Side-chain substitutions in a minibinder against a Uma2 family endonuclease

The target is a Uma2 family endonuclease from Imperialibacter, or possibly one domain of it.

Target sequence: MAATLLKFPERIRFSDDELLEICLANKELRIERDVKGNLIIDSLAGCRTSRFGLKILAQLGNWAEKNSSLGIAFSNGGFILPDGSMKAAPATWVSLEKWSQISGEQKNKFAPITPEFVVEFKSPSDSIPAMKKKMEEWIANGVQLGWLIDPELKKAFIYKPSQPVKEVDSFDFFLDGENVLPGFRLDLSKLI

Starting binder: GRRRRNPFTILVPVSDDDDEIKYDTFEFDEDNLSAKEIINDFKENGIDESVIILLLQLFLMKR

Predicted starting complex, target first:
């Protein structure tokens, strides 16, 4: 089931700080903002989906610790993107070059930068077309490498700027971080 | 209030068809509605309580 959409009268907009305040007051909800300023509302992940997220974050986190001079990994951090939307993903990574460009105050809020890398994974309630559209929006906003992982179908989709989406039909191998995450390989077989 | 304003709109998905997402649409004006009336109206239309609470917070923030 897709997320609930709240549309507001044109005169009502929420600043980035107001959006953060609302998200903090409603921690049981996943709230994002689309390019038009509408709120996209979903529930917390179920335990199976949460477990997959943890397994992805464990592998990314281990690599990021060993490569801390390159960038920082995040779980469900919120990013204010160039098109004005606010998005979060289960796992993201931001280079130190980009992270150093924002103030310490901004680091405690939704960061006004695009991560170089994102991972999204599909829960049973998510629609594939909606998740694929979200991946396209991430790429359009400047993400350089994105993975959409469907644990139920054991499929993964690799998104890069100006390239066709690559499908991976098995969890018997690794997803490669390529030049964005040098030396990172996600072992899909461990997500099962 | 004395005038109609553009309504708040809630789109609740009713289809998980891979090709198309269909929505039930719920609109309300903020004029003359109390928190109790908003809660009752939305509960009668099957809207989740956590979404109702969010709407009230947003309404109060921008009134």
């Amino acid at each position: 089931m897709a997320a609930t959409l709240l549309k507001f009268p044109e005169r009502i907009r929420f600043s980035d700080d107001e959006l953060l305040e609302i998200c903090l007051a409603n921690k049981e909800l996943r709230i994002e903002r689309d390019v038009k300023g509408n709120l996209i509302i979903d529930s917390l992940a179920g335990c199976r989906t949460s477990r997959f997220g943890l397994k992805i974050l464990a592998q990314l986190g281990n690599w990021a610790e060993k490569n801390s001079s390159l960038g920082i990994a995040f779980s469900n951090g919120g990013f204010i993107l160039p098109d004005g939307s606010m998005k979060a993903a289960p796992a993201t990574w931001v280079s130190l070059e980009k992270w150093s460009q924002i103030s310490g105050e901004q680091k405690n809020k939704f960061a006004p930068i695009t991560p170089e890398f994102v991972v999204e994974f599909k829960s049973p309630s998510d629609s594939i077309p909606a998740m694929k559209k979200k991946m396209e929006e991430w790429i359009a906003n400047g993400v350089q490498l994105g993975w959409l992982i469907d644990p139920e179908l054991k499929k993964a989709f690799i998104y890069k700027p100006s390239q066709p989406v690559k499908e991976v039909d098995s969890f018997d191998f690794f997803l490669d971080g390529e030049n964005v995450l040098p030396g990172f390989r996600l072992d899909l077989s461990k997500l099962i | 209030g004395r005038r109609r304003r553009n309504p708040f709109t809630i789109l609740v998905p009713v289809s998980d068809d891979d090709d198309e997402i269909k929505y039930d649409t719920f609109e309300f004006d903020e004029d003359n509605l109390s928190a109790k009336e908003i809660i009752n109206d939305f509960k009668e239309n099957g809207i989740d309580e956590s979404v109702i609470i969010l709407l009230l917070q947003l309404f109060l923030m921008k009134r």

Every structure and binding outcome here comes from prediction, and none has been measured.

1. The first mutant introduces I21T and L55E into the starting binder, which serves as the parent. Its predicted affinity is lower. In the parent, loop residue Ile21 rests against target Ala2, and Leu55 in helix 2 against target Leu6. The mutant cannot be placed reliably on the target, so its contacts are unknown. A charged glutamate probably suits the nonpolar Leu6 poorly, though either substitution could be responsible. Neither is kept.

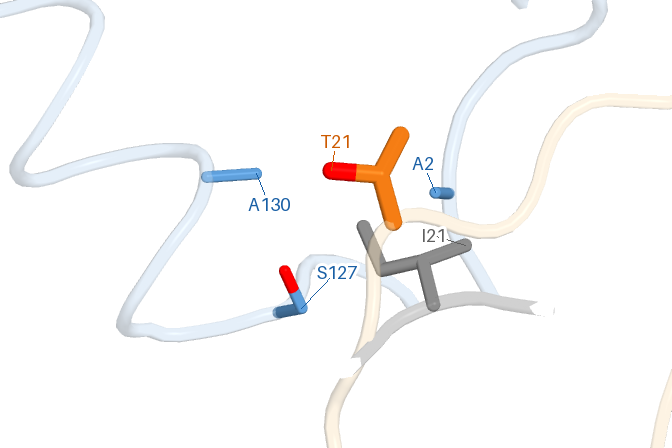
I21T near target Ala2, Ser127 and Ala130, with the mutant overlaid on the parent's pose, the old side chain in gray, the new one in orange and target residues in blue. Throughout, dashed lines are the polar contacts of just the one model drawn; the text follows the consensus of the predictions, so the two can differ.

2. With S50Y and V51F, neighbors in helix 2, the binder ranks lower. The parent's Ser50 lies against target Leu29, while its Val51 just grazes target Ile41. The prediction finds no convincing arrangement for the mutant complex. Two aromatic rings may be too bulky where the helix approaches the target, and the parent stays as it is.

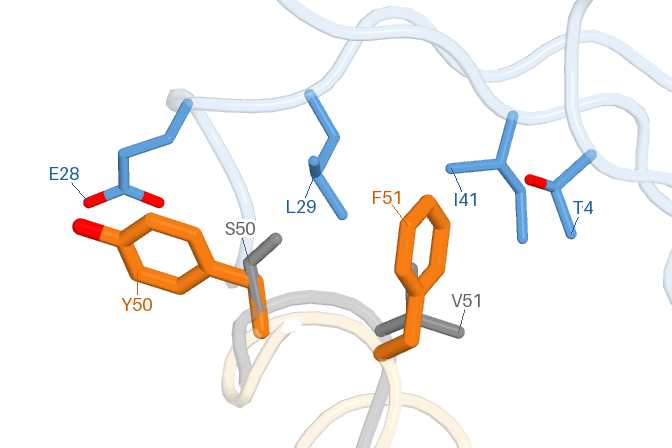
S50Y and V51F with target Thr4, Glu28, Leu29 and Ile41.

3. Pairing L11E in strand 1 with K62R in helix 2 makes the modelled interaction weaker. The parent's Leu11 forms a backbone hydrogen bond with target Leu5 and lies against Leu5 and Lys7. Its Lys62 touches target Ile12 and Phe14, hydrogen-bonds to the Arg13 backbone and forms a salt bridge with Glu18. Both substitutions thus alter well-connected residues, but the mutant's placement is too uncertain to show what is lost. Both are dropped.

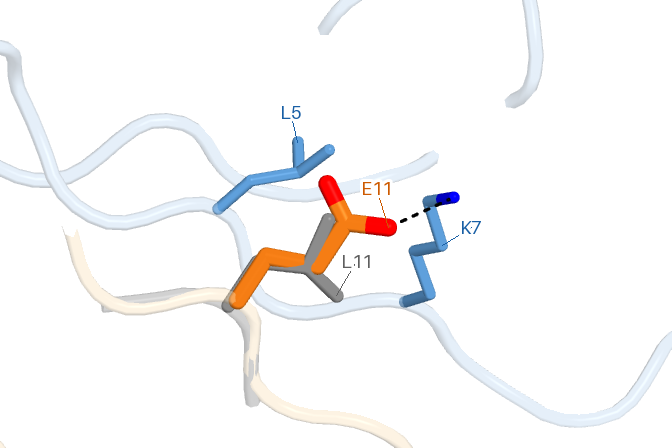
L11E beside target Leu5 and Lys7.

4. The mutant carrying F8I in strand 1 and S50A in helix 2 comes out ahead in the prediction. Binder Phe8 touches the target's Phe8, Pro9 and Ile12, whereas isoleucine keeps only target Phe8. Binder Ala50 meets target Leu29 just as serine does. The contacts therefore do not explain the gain, although isoleucine generally favors strands and alanine favors helices. This mutant becomes the parent.

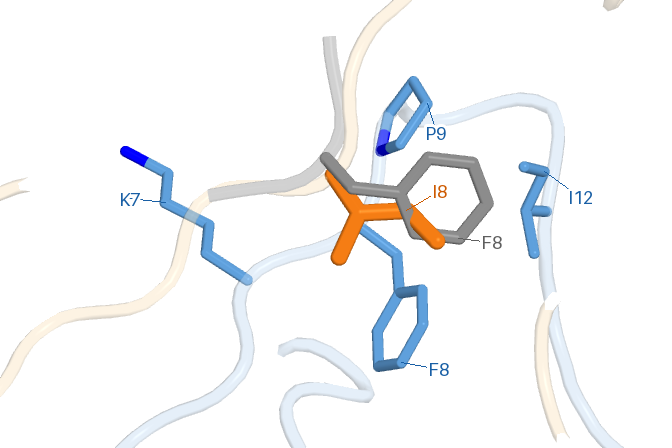
F8I among target Lys7, Phe8, Pro9 and Ile12.

5. Next come R5D and E30I in loops, with I53K in helix 2, and predicted affinity is higher. Binder Ile53 has no stable partner, but Lys53 hydrogen-bonds to the backbone of target Ala25 and forms a salt bridge with Glu28. Binder position 5 stays free, while position 30 goes from no lasting contact to brushing target Ile12. Nonpolar contacts are both gained and lost elsewhere. The lysine's polar bonds offer a plausible explanation, though its effect is not isolated. All three substitutions are carried forward.

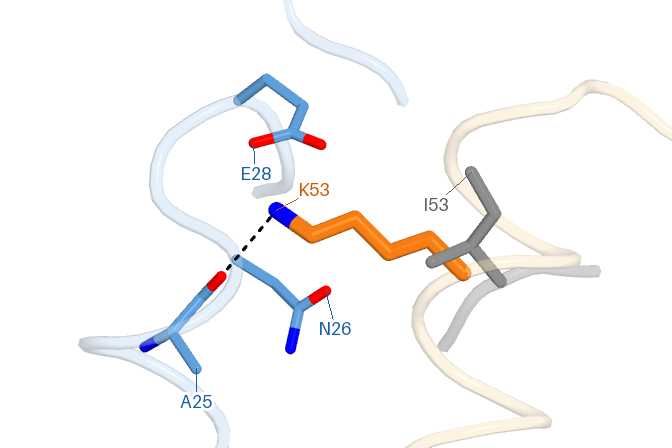
I53K with target Ala25, Asn26 and Glu28.

6. L58N and K62H, both in helix 2, give a mutant that ranks far lower. Binder Leu58 sits against target Phe8, Phe14 and Ile22; asparagine loses Phe8 and puts a polar amide in this oily patch. Binder His62 touches target Ile12 and Phe14 but lacks the lysine's bonds to the Arg13 backbone and Glu18. Poorer hydrophobic burial and the missing polar bonds may both contribute. The parent is retained.

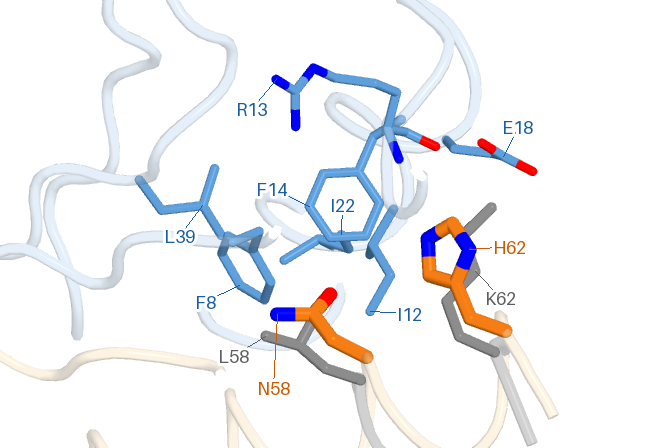
L58N and K62H with target Phe8, Ile12, Arg13, Phe14, Glu18 and Ile22.

7. Combining N6R in a loop with L11E in strand 1 leaves the binder behind in the prediction. Binder Asn6 rests on target Pro9, which arginine hardly touches. Binder Glu11 preserves the leucine's contacts and adds a salt bridge to target Lys7, while binder Tyr23 loses target Leu5. An exposed salt bridge often gains little because water competes for both charges, which may apply here. Neither substitution is adopted.

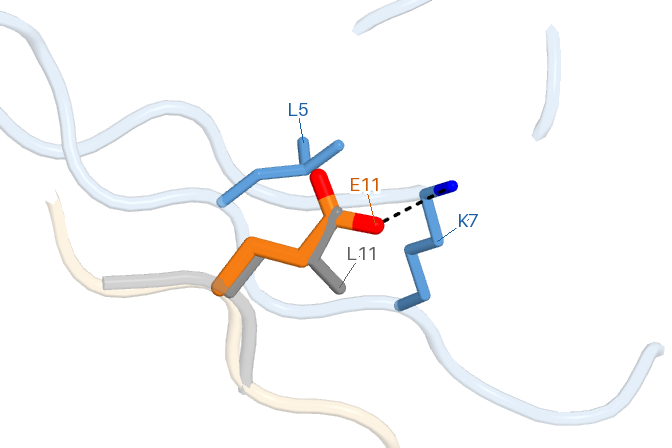
L11E next to target Leu5 and Lys7.

8. The modelled interaction gets weaker with P7E in strand 1 and D29L in strand 2. Binder position 7 only skims target Lys7 and Pro9 with either side chain, and Leu29 loses the aspartate's faint contact with target Arg11. Elsewhere, binder Asn6, Ile8 and Ala50 lose contacts as Asp5 and Met61 gain them. Removing a negative charge near target Arg11 may matter, but no clear cause emerges. The parent stands.

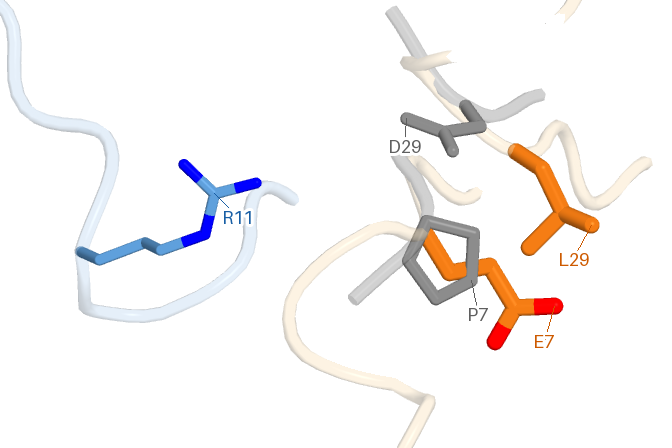
P7E and D29L with target Arg11.

9. This mutant joins P7Y in strand 1 to K53M and L54Y in helix 2, and its predicted affinity is much lower. The parent's Leu54 nestles among target Asn26, Leu29, Ile31 and Ile41, and tyrosine holds none of them. Binder Met53 gives up the lysine's bonds to target Ala25 and Glu28, while position 7 remains peripheral. The whole binder shifts, perhaps because the ring at position 54 cannot fit the leucine's space. All three substitutions are discarded.

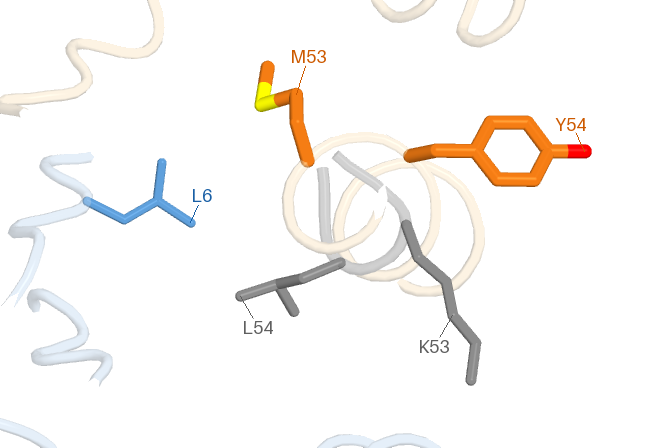
K53M and L54Y with target Leu6, the parent binder overlaid on the mutant's pose.

10. With L11V in strand 1 and D48W in a loop, the mutant comes out far behind in the prediction. Binder Val11 retains the leucine's contacts with target Leu5 and Lys7, and Trp48 reaches target Leu29 where aspartate has no steady partner. Binder Pro13, Tyr23 and Ala50 lose contacts, while Thr9 and Leu54 gain some. These changes do not account for so large a drop, and they show that a new hydrophobic contact is no guarantee of improvement. The parent is unchanged.

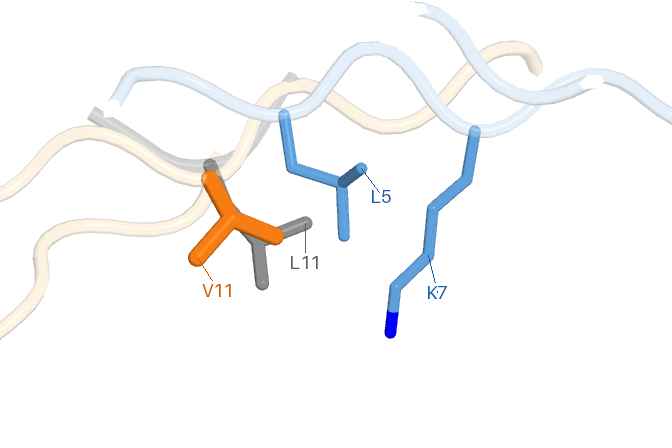
L11V beside target Leu5 and Lys7.

11. L11F in strand 1 and L54I in helix 2 leave predicted affinity about the same. Binder Phe11 keeps the backbone hydrogen bond and its neighbors, target Leu5 and Lys7. Binder Ile54 still meets target Asn26, Leu29 and Ile41 but misses Ile31. Among other shifts, binder Lys53 loses its salt bridge and Val51 gains target Thr4. Both sites seem to tolerate these hydrophobic replacements, unless opposing effects cancel. With nothing gained, the parent remains.

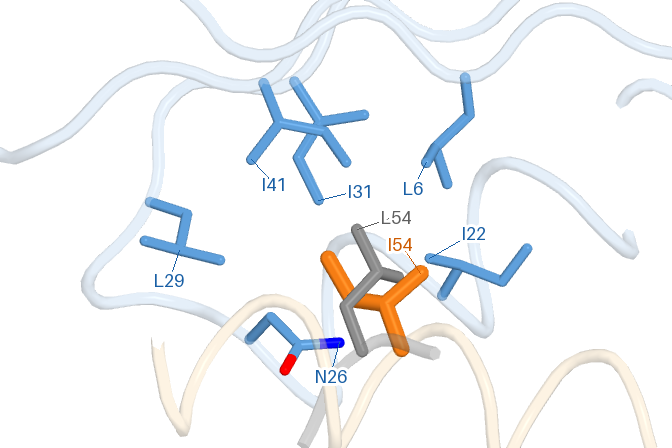
L54I among target Leu6, Ile22, Asn26, Leu29, Ile31 and Ile41.

12. A mutant with N6I in a loop and Q57W and M61R in helix 2 ranks lower. Binder position 6 stays on target Pro9. Binder Trp57 spreads over target Glu21, Ile22 and Ala25 but forfeits the glutamine's hydrogen bond to Asn26. Binder Arg61 exchanges the methionine's contacts with target Phe14, Glu18 and Ile22 for a salt bridge to Glu21, and binder Lys53 loses its hydrogen bond. The new interactions apparently do not repay the lost ones, and the mutant is set aside.

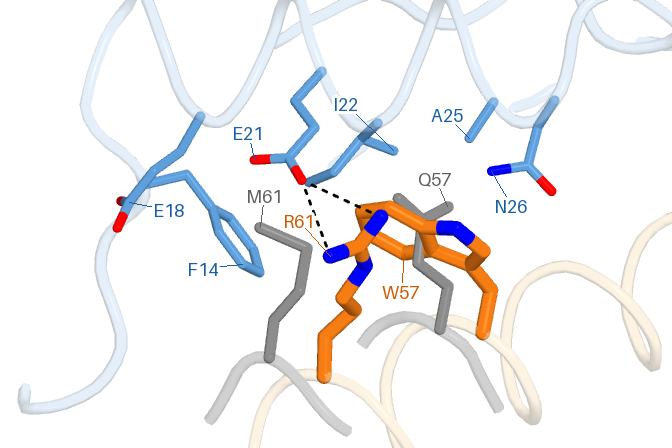
Q57W and M61R with target Phe14, Glu18, Glu21, Ile22, Ala25 and Asn26.

13. When strand 1 takes P7I and I10M, the modelled interaction gets stronger. Binder Ile10 touches only target Leu6, whereas the longer, flexible methionine also reaches Thr4. Binder position 7 remains in glancing contact with target Lys7 and Pro9. Nearby, binder Asp5 and Asn6 now hydrogen-bond to target Arg11, with Asn6 leaving Pro9. The gain could reflect the methionine's reach, a backbone freed from proline, or both. This mutant is the new parent.

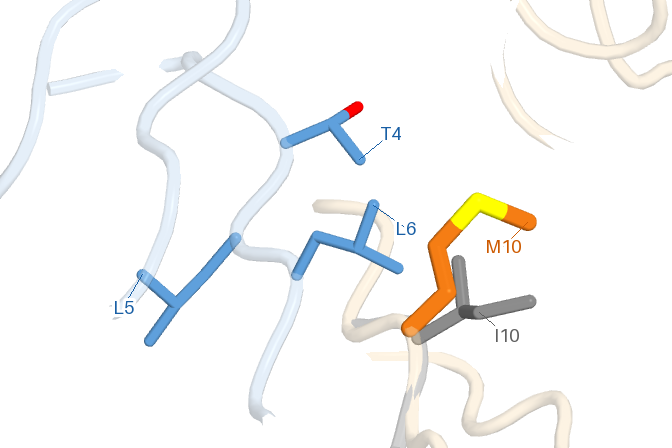
I10M alongside target Thr4, Leu5 and Leu6.

14. Predicted affinity is far lower with L11E in strand 1, I21T in a loop and L58M in helix 2. Binder Glu11 again adds a salt bridge to target Lys7, and Thr21 brushes target Ala2 where isoleucine now makes no lasting contact. Binder Met58 keeps target Phe8 and Phe14 but trades Ile22 for Leu6. A charge beside target Leu5 and an altered fit at position 58 may both cost something, though the size of the drop is not evident from the contacts. None of the three is kept.

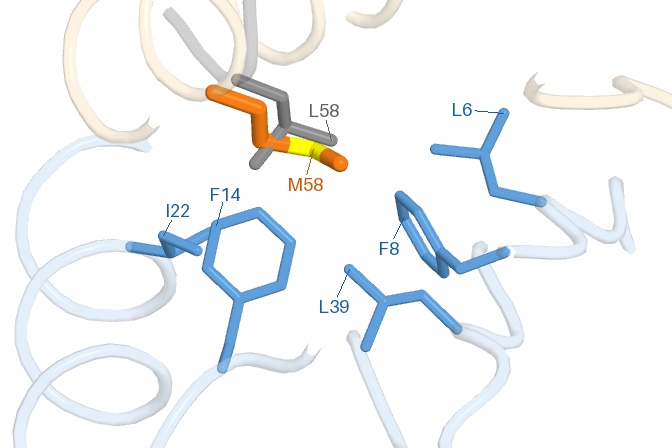
L58M among target Leu6, Phe8, Phe14, Ile22 and Leu39.

15. Here L11E and L58M are accompanied by L54A in helix 2, and the mutant ranks far lower. Binder Ala54 retains only target Asn26, leaving Leu29, Ile31 and Ile41. Binder Met58 loses target Phe8 while gaining Leu6 and Leu39, and Glu11 pairs with target Lys7 as before. The salt bridge from binder Asp31 to target Arg11 also disappears. Alanine probably underfills the leucine's hydrophobic site, but its share cannot be separated. The parent is kept.

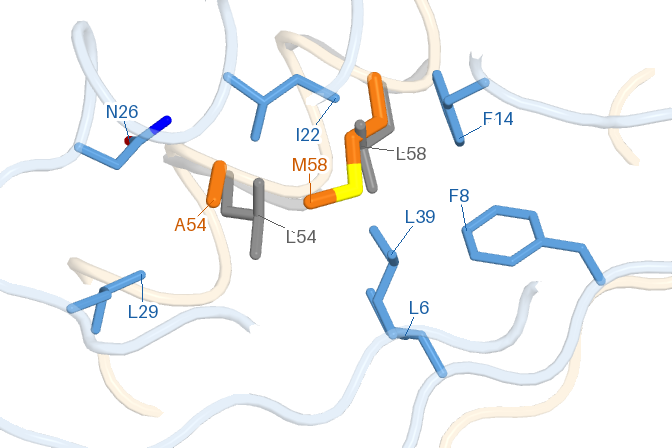
L54A and L58M with target Leu6, Phe8, Phe14, Ile22, Asn26, Leu29 and Leu39.

16. F42M in helix 1, together with L58M in helix 2, comes out behind in the prediction. Binder position 42 has no stable target contact before or after. Binder Met58 keeps target Phe8, Phe14 and Ile22 and adds Leu6, while binder Asp31 loses its salt bridge to target Arg11. Phe42 may support the binder's own fold, or the flexible methionine may cost more to hold in place than leucine. Neither substitution is carried forward.

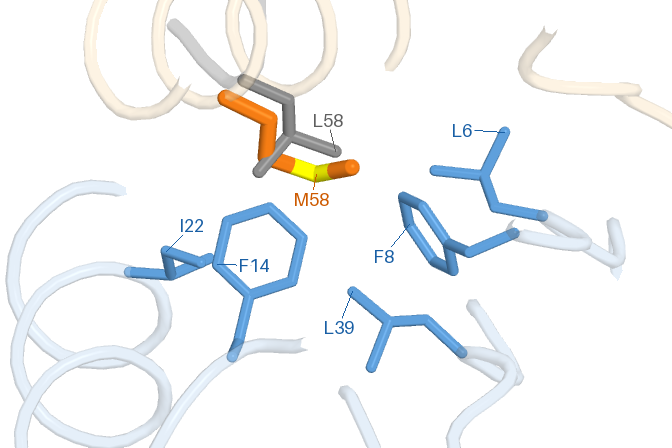
L58M surrounded by target Leu6, Phe8, Phe14, Ile22 and Leu39.

The best design overall is mutant 13, whose predicted affinity is far higher than the starting binder's and whose interface is modelled with confidence. It carries R5D, P7I, F8I, I10M, E30I, S50A and I53K.

Final binder: GRRRDNIITMLVPVSDDDDEIKYDTFEFDIDNLSAKEIINDFKENGIDEAVIKLLLQLFLMKR

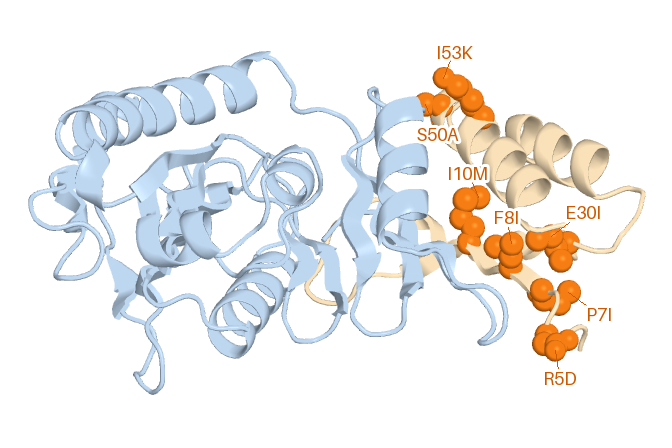
The whole final complex, with the target in pale blue, the binder in pale orange and the side chains that differ from the start as orange spheres.

Against this target, the predictions favor a binder that grips with both a strand and a helix. In strand 1, Thr9 and Leu11 pair their backbones with target Lys7 and Leu5. Nonpolar side chains suit this strand: isoleucine at 8 against target Phe8, methionine at 10 across Thr4 and Leu6, and leucine or perhaps phenylalanine at 11. In the binder's loops, polar Asp5, Asn6 and Asp31 engage target Arg11.

In helix 2, the predictions favor a small residue at 50 and medium-sized hydrophobic ones at 54, 55, 58 and 61, covering target Leu6, Phe8, Phe14, Ile22, Leu29, Ile31 and Ile41. Long polar side chains border that patch, with binder Lys53 reaching target Ala25 and Glu28, Gln57 reaching Asn26, and Lys62 reaching Arg13 and Glu18.

The predictions disfavor aromatic rings at binder positions 50 and 51, tyrosine or alanine at 54, polar or charged residues at 55, 58 and 61, and replacement of Lys62. Every mutant with Met58 ranks lower, as does every one with Glu11, even when it gains a salt bridge. Since each mutant combines substitutions, these preferences are inferred from combinations, and none is established for a single position.